The target is a bacterial peptide methionine sulfoxide reductase, an enzyme that repairs oxidized methionine. The site is a patch of strands and neighbouring loops, and the binder is an antibody Fv.

Target sequence: MVDRVPEGWTVVAYEGRSYGLTRTTRVHGQSISISAEELGGDDLISANVYRTRKAEHLRPCEVSEAKVLAFLRGWTPA

Starting Fv: VH: QVQLVQSGAEVKKPGASVKVSCKAFGYTFINDVIHWVRQAPGQGLEWVGWINPNSGRTNYAQKFQGRVTMTRDTSISTAYMELSRLRSDDTAVYYCARFGVKDLAFDIWGQGTMVTVSS VL: DIQMTQSPSSVSASVGDRVTIACRASESVSRLVNWYQQRPGKAPQLLIYAASNLQSGVPSRFSGSGSGTDFTLTINSLQPEDFATYYCQQVLRAPSTFGGGTKLEIK

Computed backbone of the complex, before any changes:
Amino acid sequence: MVDRVPEGWTVVAYEGRSYGLTRTTRVHGQSISISAEELGGDDLISANVYRTRKAEHLRPCEVSEAKVLAFLRGWTPA
Amino acid sequence: QVQLVQSGAEVKKPGASVKVSCKAFGYTFINDVIHWVRQAPGQGLEWVGWINPNSGRTNYAQKFQGRVTMTRDTSISTAYMELSRLRSDDTAVYYCARFGVKDLAFDIWGQGTMVTVSS
Amino acid sequence: DIQMTQSPSSVSASVGDRVTIACRASESVSRLVNWYQQRPGKAPQLLIYAASNLQSGVPSRFSGSGSGTDFTLTINSLQPEDFATYYCQQVLRAPSTFGGGTKLEIK
Repeated sequence: MVDRVPEGWTVVAYEGRSYGLTRTTRVHGQSISISAEELGGDDLISANVYRTRKAEHLRPCEVSEAKVLAFLRGWTPA
Repeated sequence: QVQLVQSGAEVKKPGASVKVSCKAFGYTFINDVIHWVRQAPGQGLEWVGWINPNSGRTNYAQKFQGRVTMTRDTSISTAYMELSRLRSDDTAVYYCARFGVKDLAFDIWGQGTMVTVSS
Repeated sequence: DIQMTQSPSSVSASVGDRVTIACRASESVSRLVNWYQQRPGKAPQLLIYAASNLQSGVPSRFSGSGSGTDFTLTINSLQPEDFATYYCQQVLRAPSTFGGGTKLEIK
């Protein structure tokens, strides 16, 4: 579900609101930062994704895992 | 009435800095993103960056990264753009514009601030 | 970065003519293209947002169309006050980018 997030900053829709969705992939291979900031509001979804040889690990940043997963499933192109 | 009012024209020497202000009237300042766009004499429009007044987060065009700083003061509904290490090719009119989050467009523009960089 | 290629760079037309201005994005921008009018010495003003929506207060002789990469602005029954420079803009991705402009001159 992270794979459909475009690299860089993109305007997306989520629950009737506009967000700036940012993906940053780190050179060390498989560290991915995801941030979605509500445009004109205060909602923020933030998480890191760490990929190892064995698994993919989601690490929310001061938000619940459920909120992050709901956003990653529910955002649509603007 | 909704409007953005910018600070007055500036004349600067190369190497100096300029700080342009953009004061919002007639709407809730933190609800919409502020973009900065410049236009060199006789040329087209060039995007400089944006600031989200609610969070203070910014995004700058790569060309300006390291030379531009966008800030805001929510208590006076004012956004700022500061450009450092000025060069003659920074001579332009600098606009602020409101990016309306529902229509995703620059629906209100400031009147523009002419910045002239000359020796 | 997404490049916006606008054509023509200038056009000369008579009052009452139809004028069409094209804008092409280097990659899909969905419908997130806006059109602006800039009169000499003035700030740009929004005409069309989201490819085809007319901004409040803009005369109905202006219309926009397109999706993906190809967009047009059409001015029906050109009026003397329409002489200006017109810009397209994509707002899908940072950096936001503008077309090079089309200067419309009225004979």

Binder residues are always marked heavy or light, and unmarked residues belong to the target. Numbering runs sequentially along each chain. At the start, CDR-L3 lies along E7 to V11, CDR-H2 meets W9, E37, G41 and L44, CDR-H3 rests on L39, and CDR-L1 reaches A78. Every structure and effect on binding here is a computed estimate, not a measurement. Each round mutates the parent sequence, meaning the best design so far, and is judged against it.

What does heavy L104N/light R93E do? Heavy L104 grazes V11 and S18, while light R93 lies against T10 and hydrogen-bonds to it and to the E7 backbone.

Prediction: The pair ranks far worse, with no reliable placement on the target. A carboxylate near E7 may be repelled, but the two mutations cannot be judged separately.

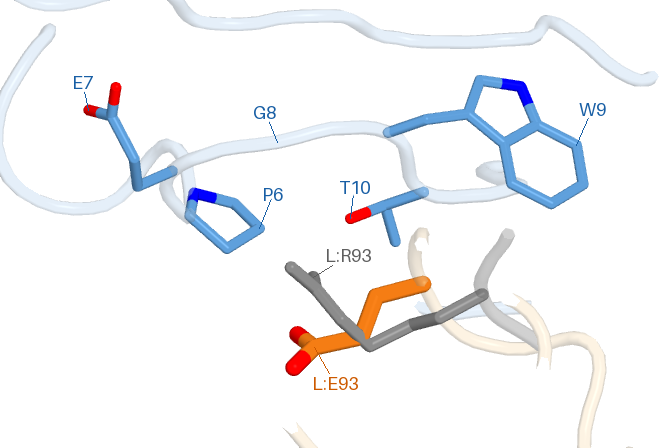
Light R93E beside target P6 to T10, with the old side chain gray, the new one orange and the target blue. Each close-up shows one of several predicted models, with close polar atoms joined by dashes; only those that persist from model to model count as bonds in the text.

What about light R93M alone, which puts methionine beside E7 and T10?

Prediction: It ranks far worse, and its pose is uncertain. Methionine keeps much of arginine's length but lacks its hydrogen-bond donors, suggesting that packing alone is insufficient here.

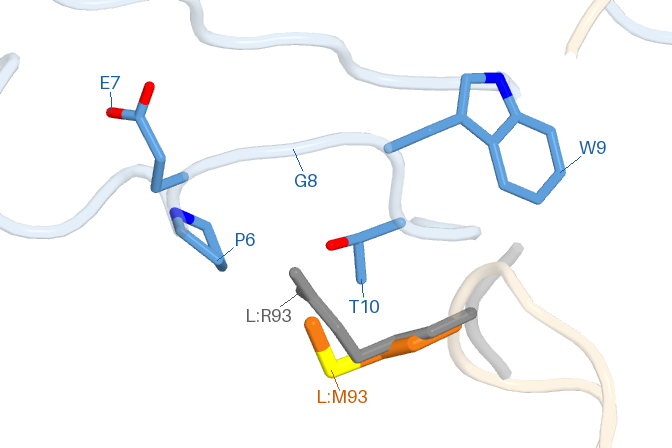
Light R93M beside target P6 to T10.

How does light A94W fare, where alanine in CDR-L3 sits against W9?

Prediction: It is expected to destabilize the complex greatly. No dependable pose emerges, probably because an indole cannot fit where a methyl group did.

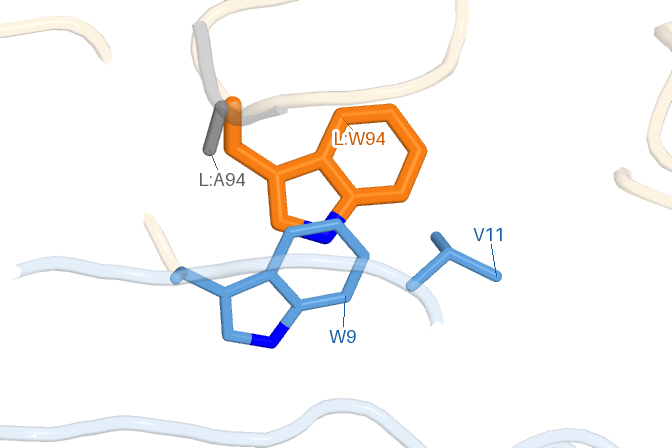
Light A94W laid onto the earlier pose, with target W9 and V11.

What follows from heavy D32N, at a CDR-H1 position with no steady target contact?

Prediction: The variant ranks worse and cannot be placed with confidence. Contacts do not explain this, though the aspartate might support the shape of its own loop.

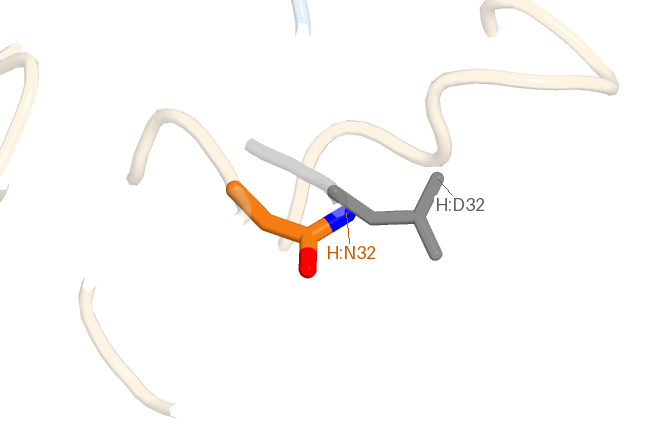
Heavy D32N, with no target residue near enough to draw.

What does heavy N54R do in CDR-H2, where asparagine hydrogen-bonds to the G41 backbone?

Prediction: It ranks better and becomes the parent sequence. Arginine bonds to the G40 and G41 backbones, leans on G41 and D42, and forms a salt bridge with D42. The broader hold on this loop plausibly helps, although that does not show that a charge is required.

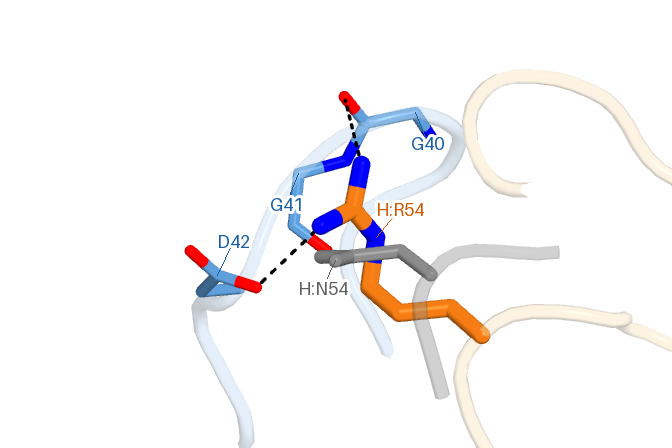
Heavy N54R with target G40, G41 and D42.

How does light S30D/L32F fare in CDR-L1? The serine hydrogen-bonds to the backbone of A78, and the leucine rests against that same residue.

Prediction: This variant ranks far worse, leaving no trustworthy pose. A78 ends the target chain, so aspartate may face an unfavourable terminal charge, or the larger ring may crowd the site.

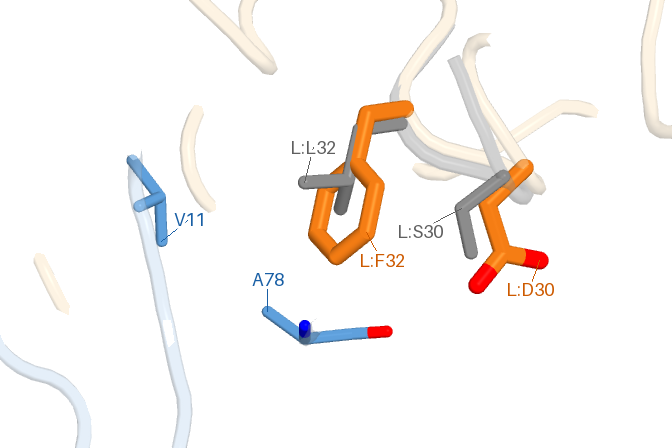
Light S30D/L32F with target V11 and A78.

What happens with heavy V101K, replacing a CDR-H3 valine that contacts L39?

Prediction: The mutation is predicted to destabilize the complex. Lysine still meets L39, also touches G40 and bonds to its backbone, while heavy N31 gains a backbone bond to G40. These additions may not repay the cost of placing a charge beside a hydrophobic leucine.

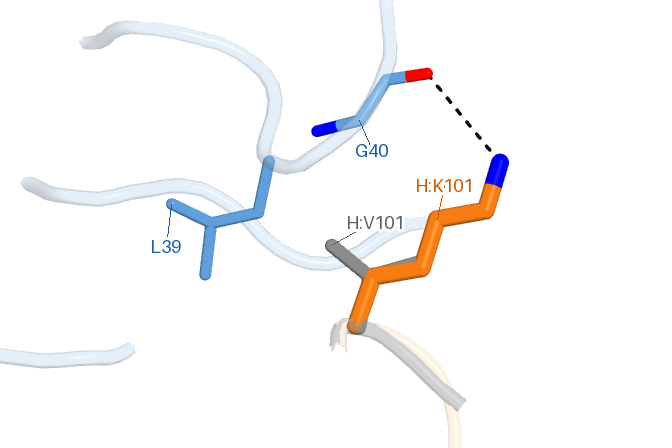
Heavy V101K with target L39 and G40.

What comes of heavy R54L/L104Q? The arginine engages G40, G41 and D42, and the leucine brushes V11 and S18.

Prediction: The pair ranks far worse, and its placement is unresolved. Leucine cannot make arginine's polar contacts, and glutamine brings an amide near the nonpolar V11. Either change could be responsible.

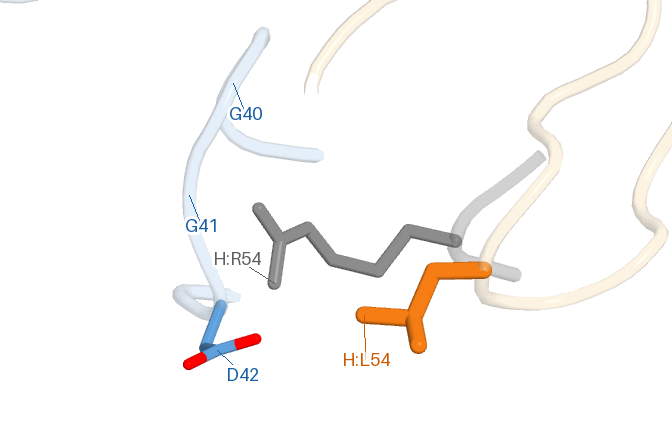
Heavy R54L laid onto the earlier pose, with target G40 to D42.

And heavy N31T, where the asparagine only skims G40?

Prediction: The ranking is essentially unchanged, so the parent sequence stays. Threonine skims G40 too, suggesting a tolerant edge position. Heavy V101 gains contact with G40 and light L32 with V11, without evident benefit.

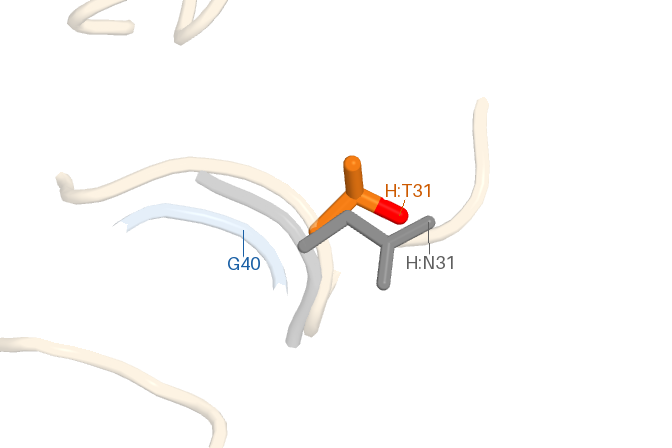
Heavy N31T with target G40.

What does heavy S55G/L104I do? The serine hydrogen-bonds to E37, and the leucine lightly contacts V11 and S18.

Prediction: Strong destabilization is predicted, with no reliable pose. Glycine removes a hydroxyl and may loosen CDR-H2, while isoleucine branches closer to the backbone and may fit CDR-H3 poorly. Their separate shares are unknown.

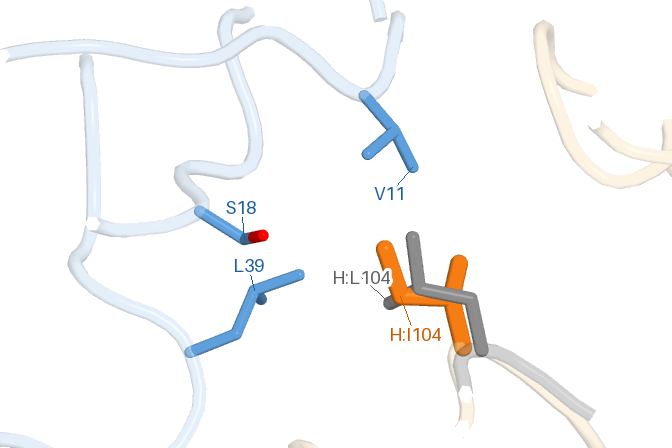
Heavy L104I with target V11, S18 and L39.

How does heavy N52S/R54F fare? The asparagine hydrogen-bonds to E37, and the arginine holds the loop from G40 to D42.

Prediction: It ranks worse. Serine keeps a bond to E37, and phenylalanine lies against E37 and D42 without arginine's backbone bonds or salt bridge. Heavy N31 and heavy V101 gain contacts with G40, while light L32 loses its packing against A78. A nonpolar ring between acidic residues may be a poor match, though the serine could also contribute.

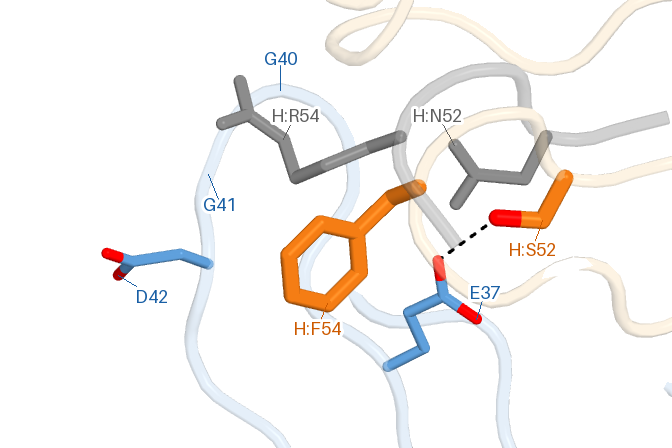
Heavy N52S/R54F with target E37 and G40 to D42.

What about heavy N31K/light S30T? The asparagine just reaches G40, and the serine hydrogen-bonds to the A78 backbone.

Prediction: Together they are predicted to stabilize the complex, and both enter the parent sequence. Lysine still only brushes G40, and threonine keeps the bond to A78. The contacts do not explain the gain, and neither mutation can be credited alone.

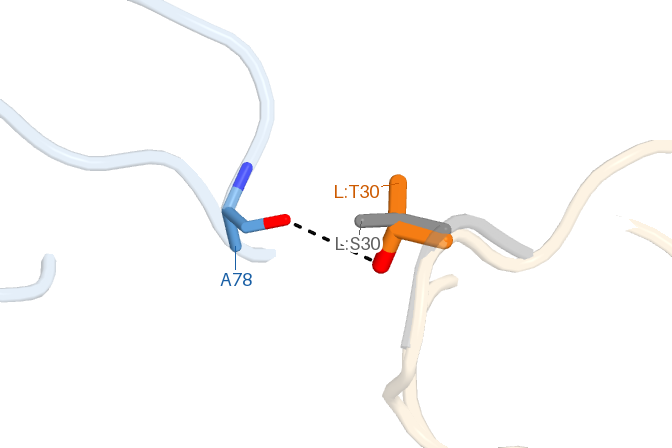
Light S30T with target A78.

What follows from heavy R57S/light R93S? Heavy R57 hydrogen-bonds to S35 and lies against E37 in a salt bridge, while light R93 holds E7 and T10.

Prediction: The double mutant ranks worse. Heavy S57 hydrogen-bonds to E37, but light S93 only grazes W9 and T10. Serine probably lacks the reach or charge to replace arginine at one or both positions.

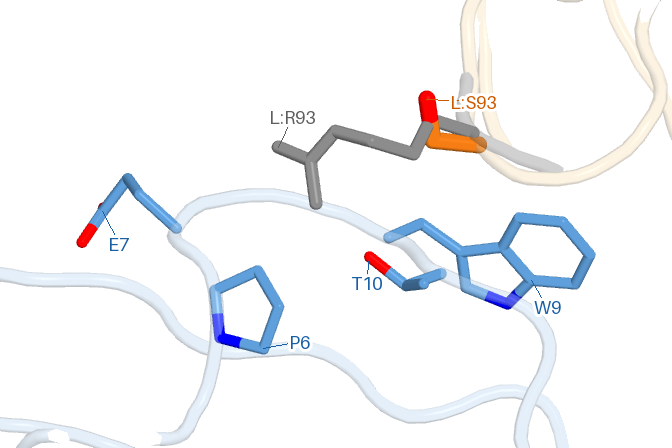
Light R93S with target P6, E7, W9 and T10.

What does heavy R54A do? In this parent sequence, arginine bonds to the G41 backbone, touches G41 and D42, and pairs with the charge of D42.

Prediction: Alanine ranks better and is carried forward. It sits against G41, heavy N52 gains bonds to the E38 and G40 backbones, and heavy V33 meets L39, although light T30 loses its bond to A78. A small side chain may let the target loop settle closer, outweighing the lost salt bridge.

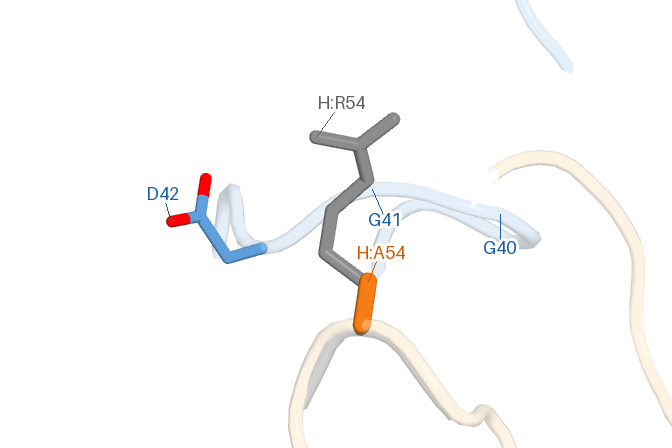
Heavy R54A with target G40 to D42, the old binder laid onto the new pose.

How does heavy I30T/R57T fare? The isoleucine skims G40 and G41, and the arginine rests against E37 in a salt bridge.

Prediction: The pair is predicted to destabilize the complex. Heavy T30 remains peripheral, while heavy T57 touches E37 and hydrogen-bonds to it. Losing the charge pair is a plausible cause, though it is not tested alone.

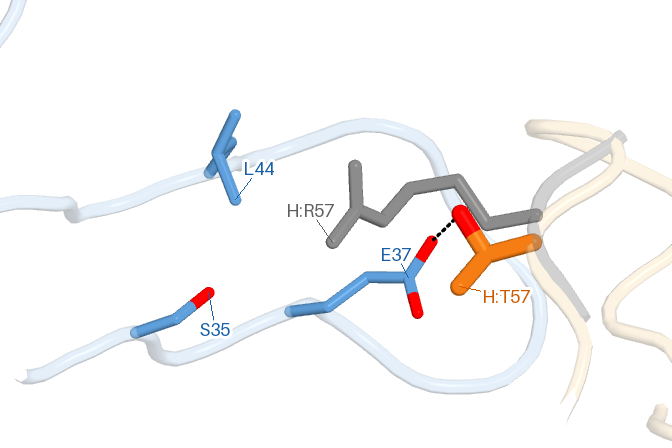
Heavy R57T with target S35, E37 and L44.

What happens with heavy I30T/V33L, where the isoleucine brushes G40 and G41 and the valine contacts L39?

Prediction: This ranks worse, although both new residues keep the same partners, so the contacts offer no explanation. Leucine may be too long for the space, but heavy I30T appears in both this round and the previous one and could carry its own cost.

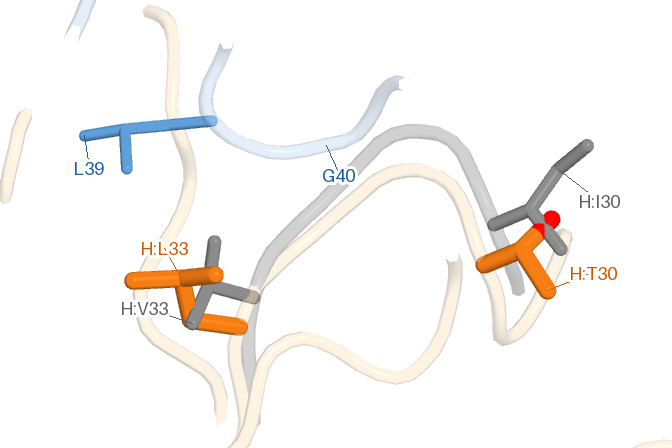
Heavy I30T/V33L with target L39 and G40.

What comes of heavy N52V? The asparagine now hydrogen-bonds to E37 and the backbones of E38, G40 and G41.

Prediction: It ranks far worse. Valine scarcely reaches E37, and packing is lost between heavy V33 and L39, heavy A54 and G41, and heavy R57 and E37. Heavy V101 gains contact with G40 and light T30 regains its A78 bond, but these do not compensate. The amide likely anchors the target loop in a way a hydrocarbon cannot.

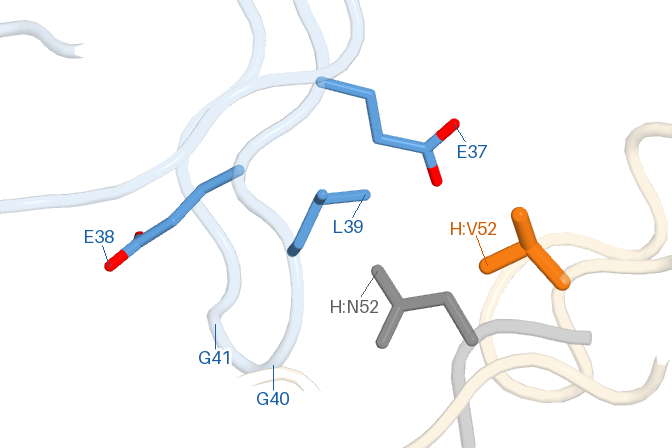
Heavy N52V with target E37 to G41.

What does heavy N59W/light L32F do? The asparagine lightly touches W9, and the leucine grazes V11 and A78.

Prediction: The variant ranks worse, even though tryptophan lies against W9 and T22 and phenylalanine against A78. The added contacts do not account for this result, but either ring might strain the surrounding fit.

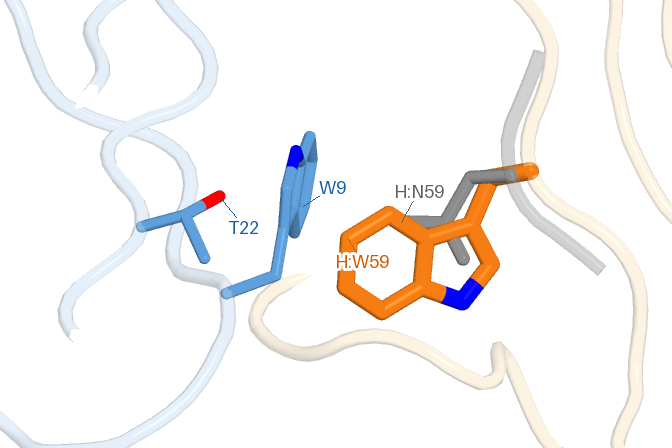
Heavy N59W with target W9 and T22.

The best design overall carries heavy N31K/N54A and light S30T. It ranks far better than the start, with moderate confidence in its predicted interface.

Final Fv: VH: QVQLVQSGAEVKKPGASVKVSCKAFGYTFIKDVIHWVRQAPGQGLEWVGWINPASGRTNYAQKFQGRVTMTRDTSISTAYMELSRLRSDDTAVYYCARFGVKDLAFDIWGQGTMVTVSS VL: DIQMTQSPSSVSASVGDRVTIACRASESVTRLVNWYQQRPGKAPQLLIYAASNLQSGVPSRFSGSGSGTDFTLTINSLQPEDFATYYCQQVLRAPSTFGGGTKLEIK

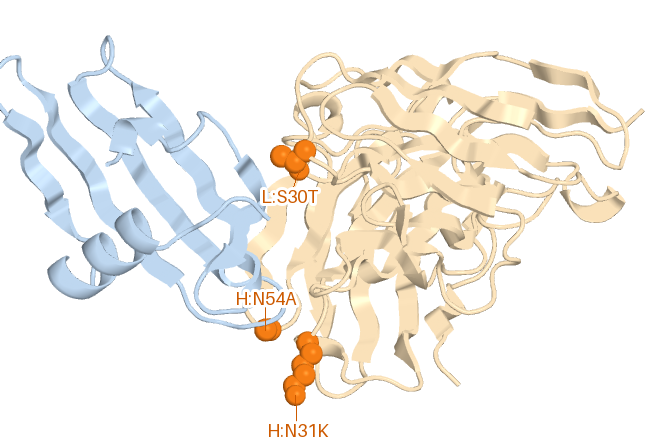
The final complex, with the target pale blue, the binder pale orange and side chains that differ from the start as orange spheres.

The predictions favor a binder that holds two parts of this target. Around E37 to G41, they favor an amide at heavy N52 for hydrogen bonding and a small alanine at heavy position 54, which outranks arginine, itself better than asparagine. The hydroxyl of heavy S55 and the positive charge of heavy R57 complement E37, although both are changed only in pairs. Compact hydrophobic residues, heavy V33 and heavy V101, meet L39.

Along E7 to V11, they favor a long hydrogen-bond donor at light R93 and a small residue at light A94, with light L92 and light A94 bonding backbone to backbone with the target strand. Heavy W50, which is never varied, contacts both W9 and E37, and heavy L104 rests on V11. Every pair that replaces this leucine ranks far worse.

The predictions argue against nonpolar replacements for heavy N52 or light R93, tryptophan at light A94, lysine at heavy V101, and neutralizing heavy D32. Extra contacts alone are a poor guide here, and close fit with well-placed hydrogen bonds appears to matter more.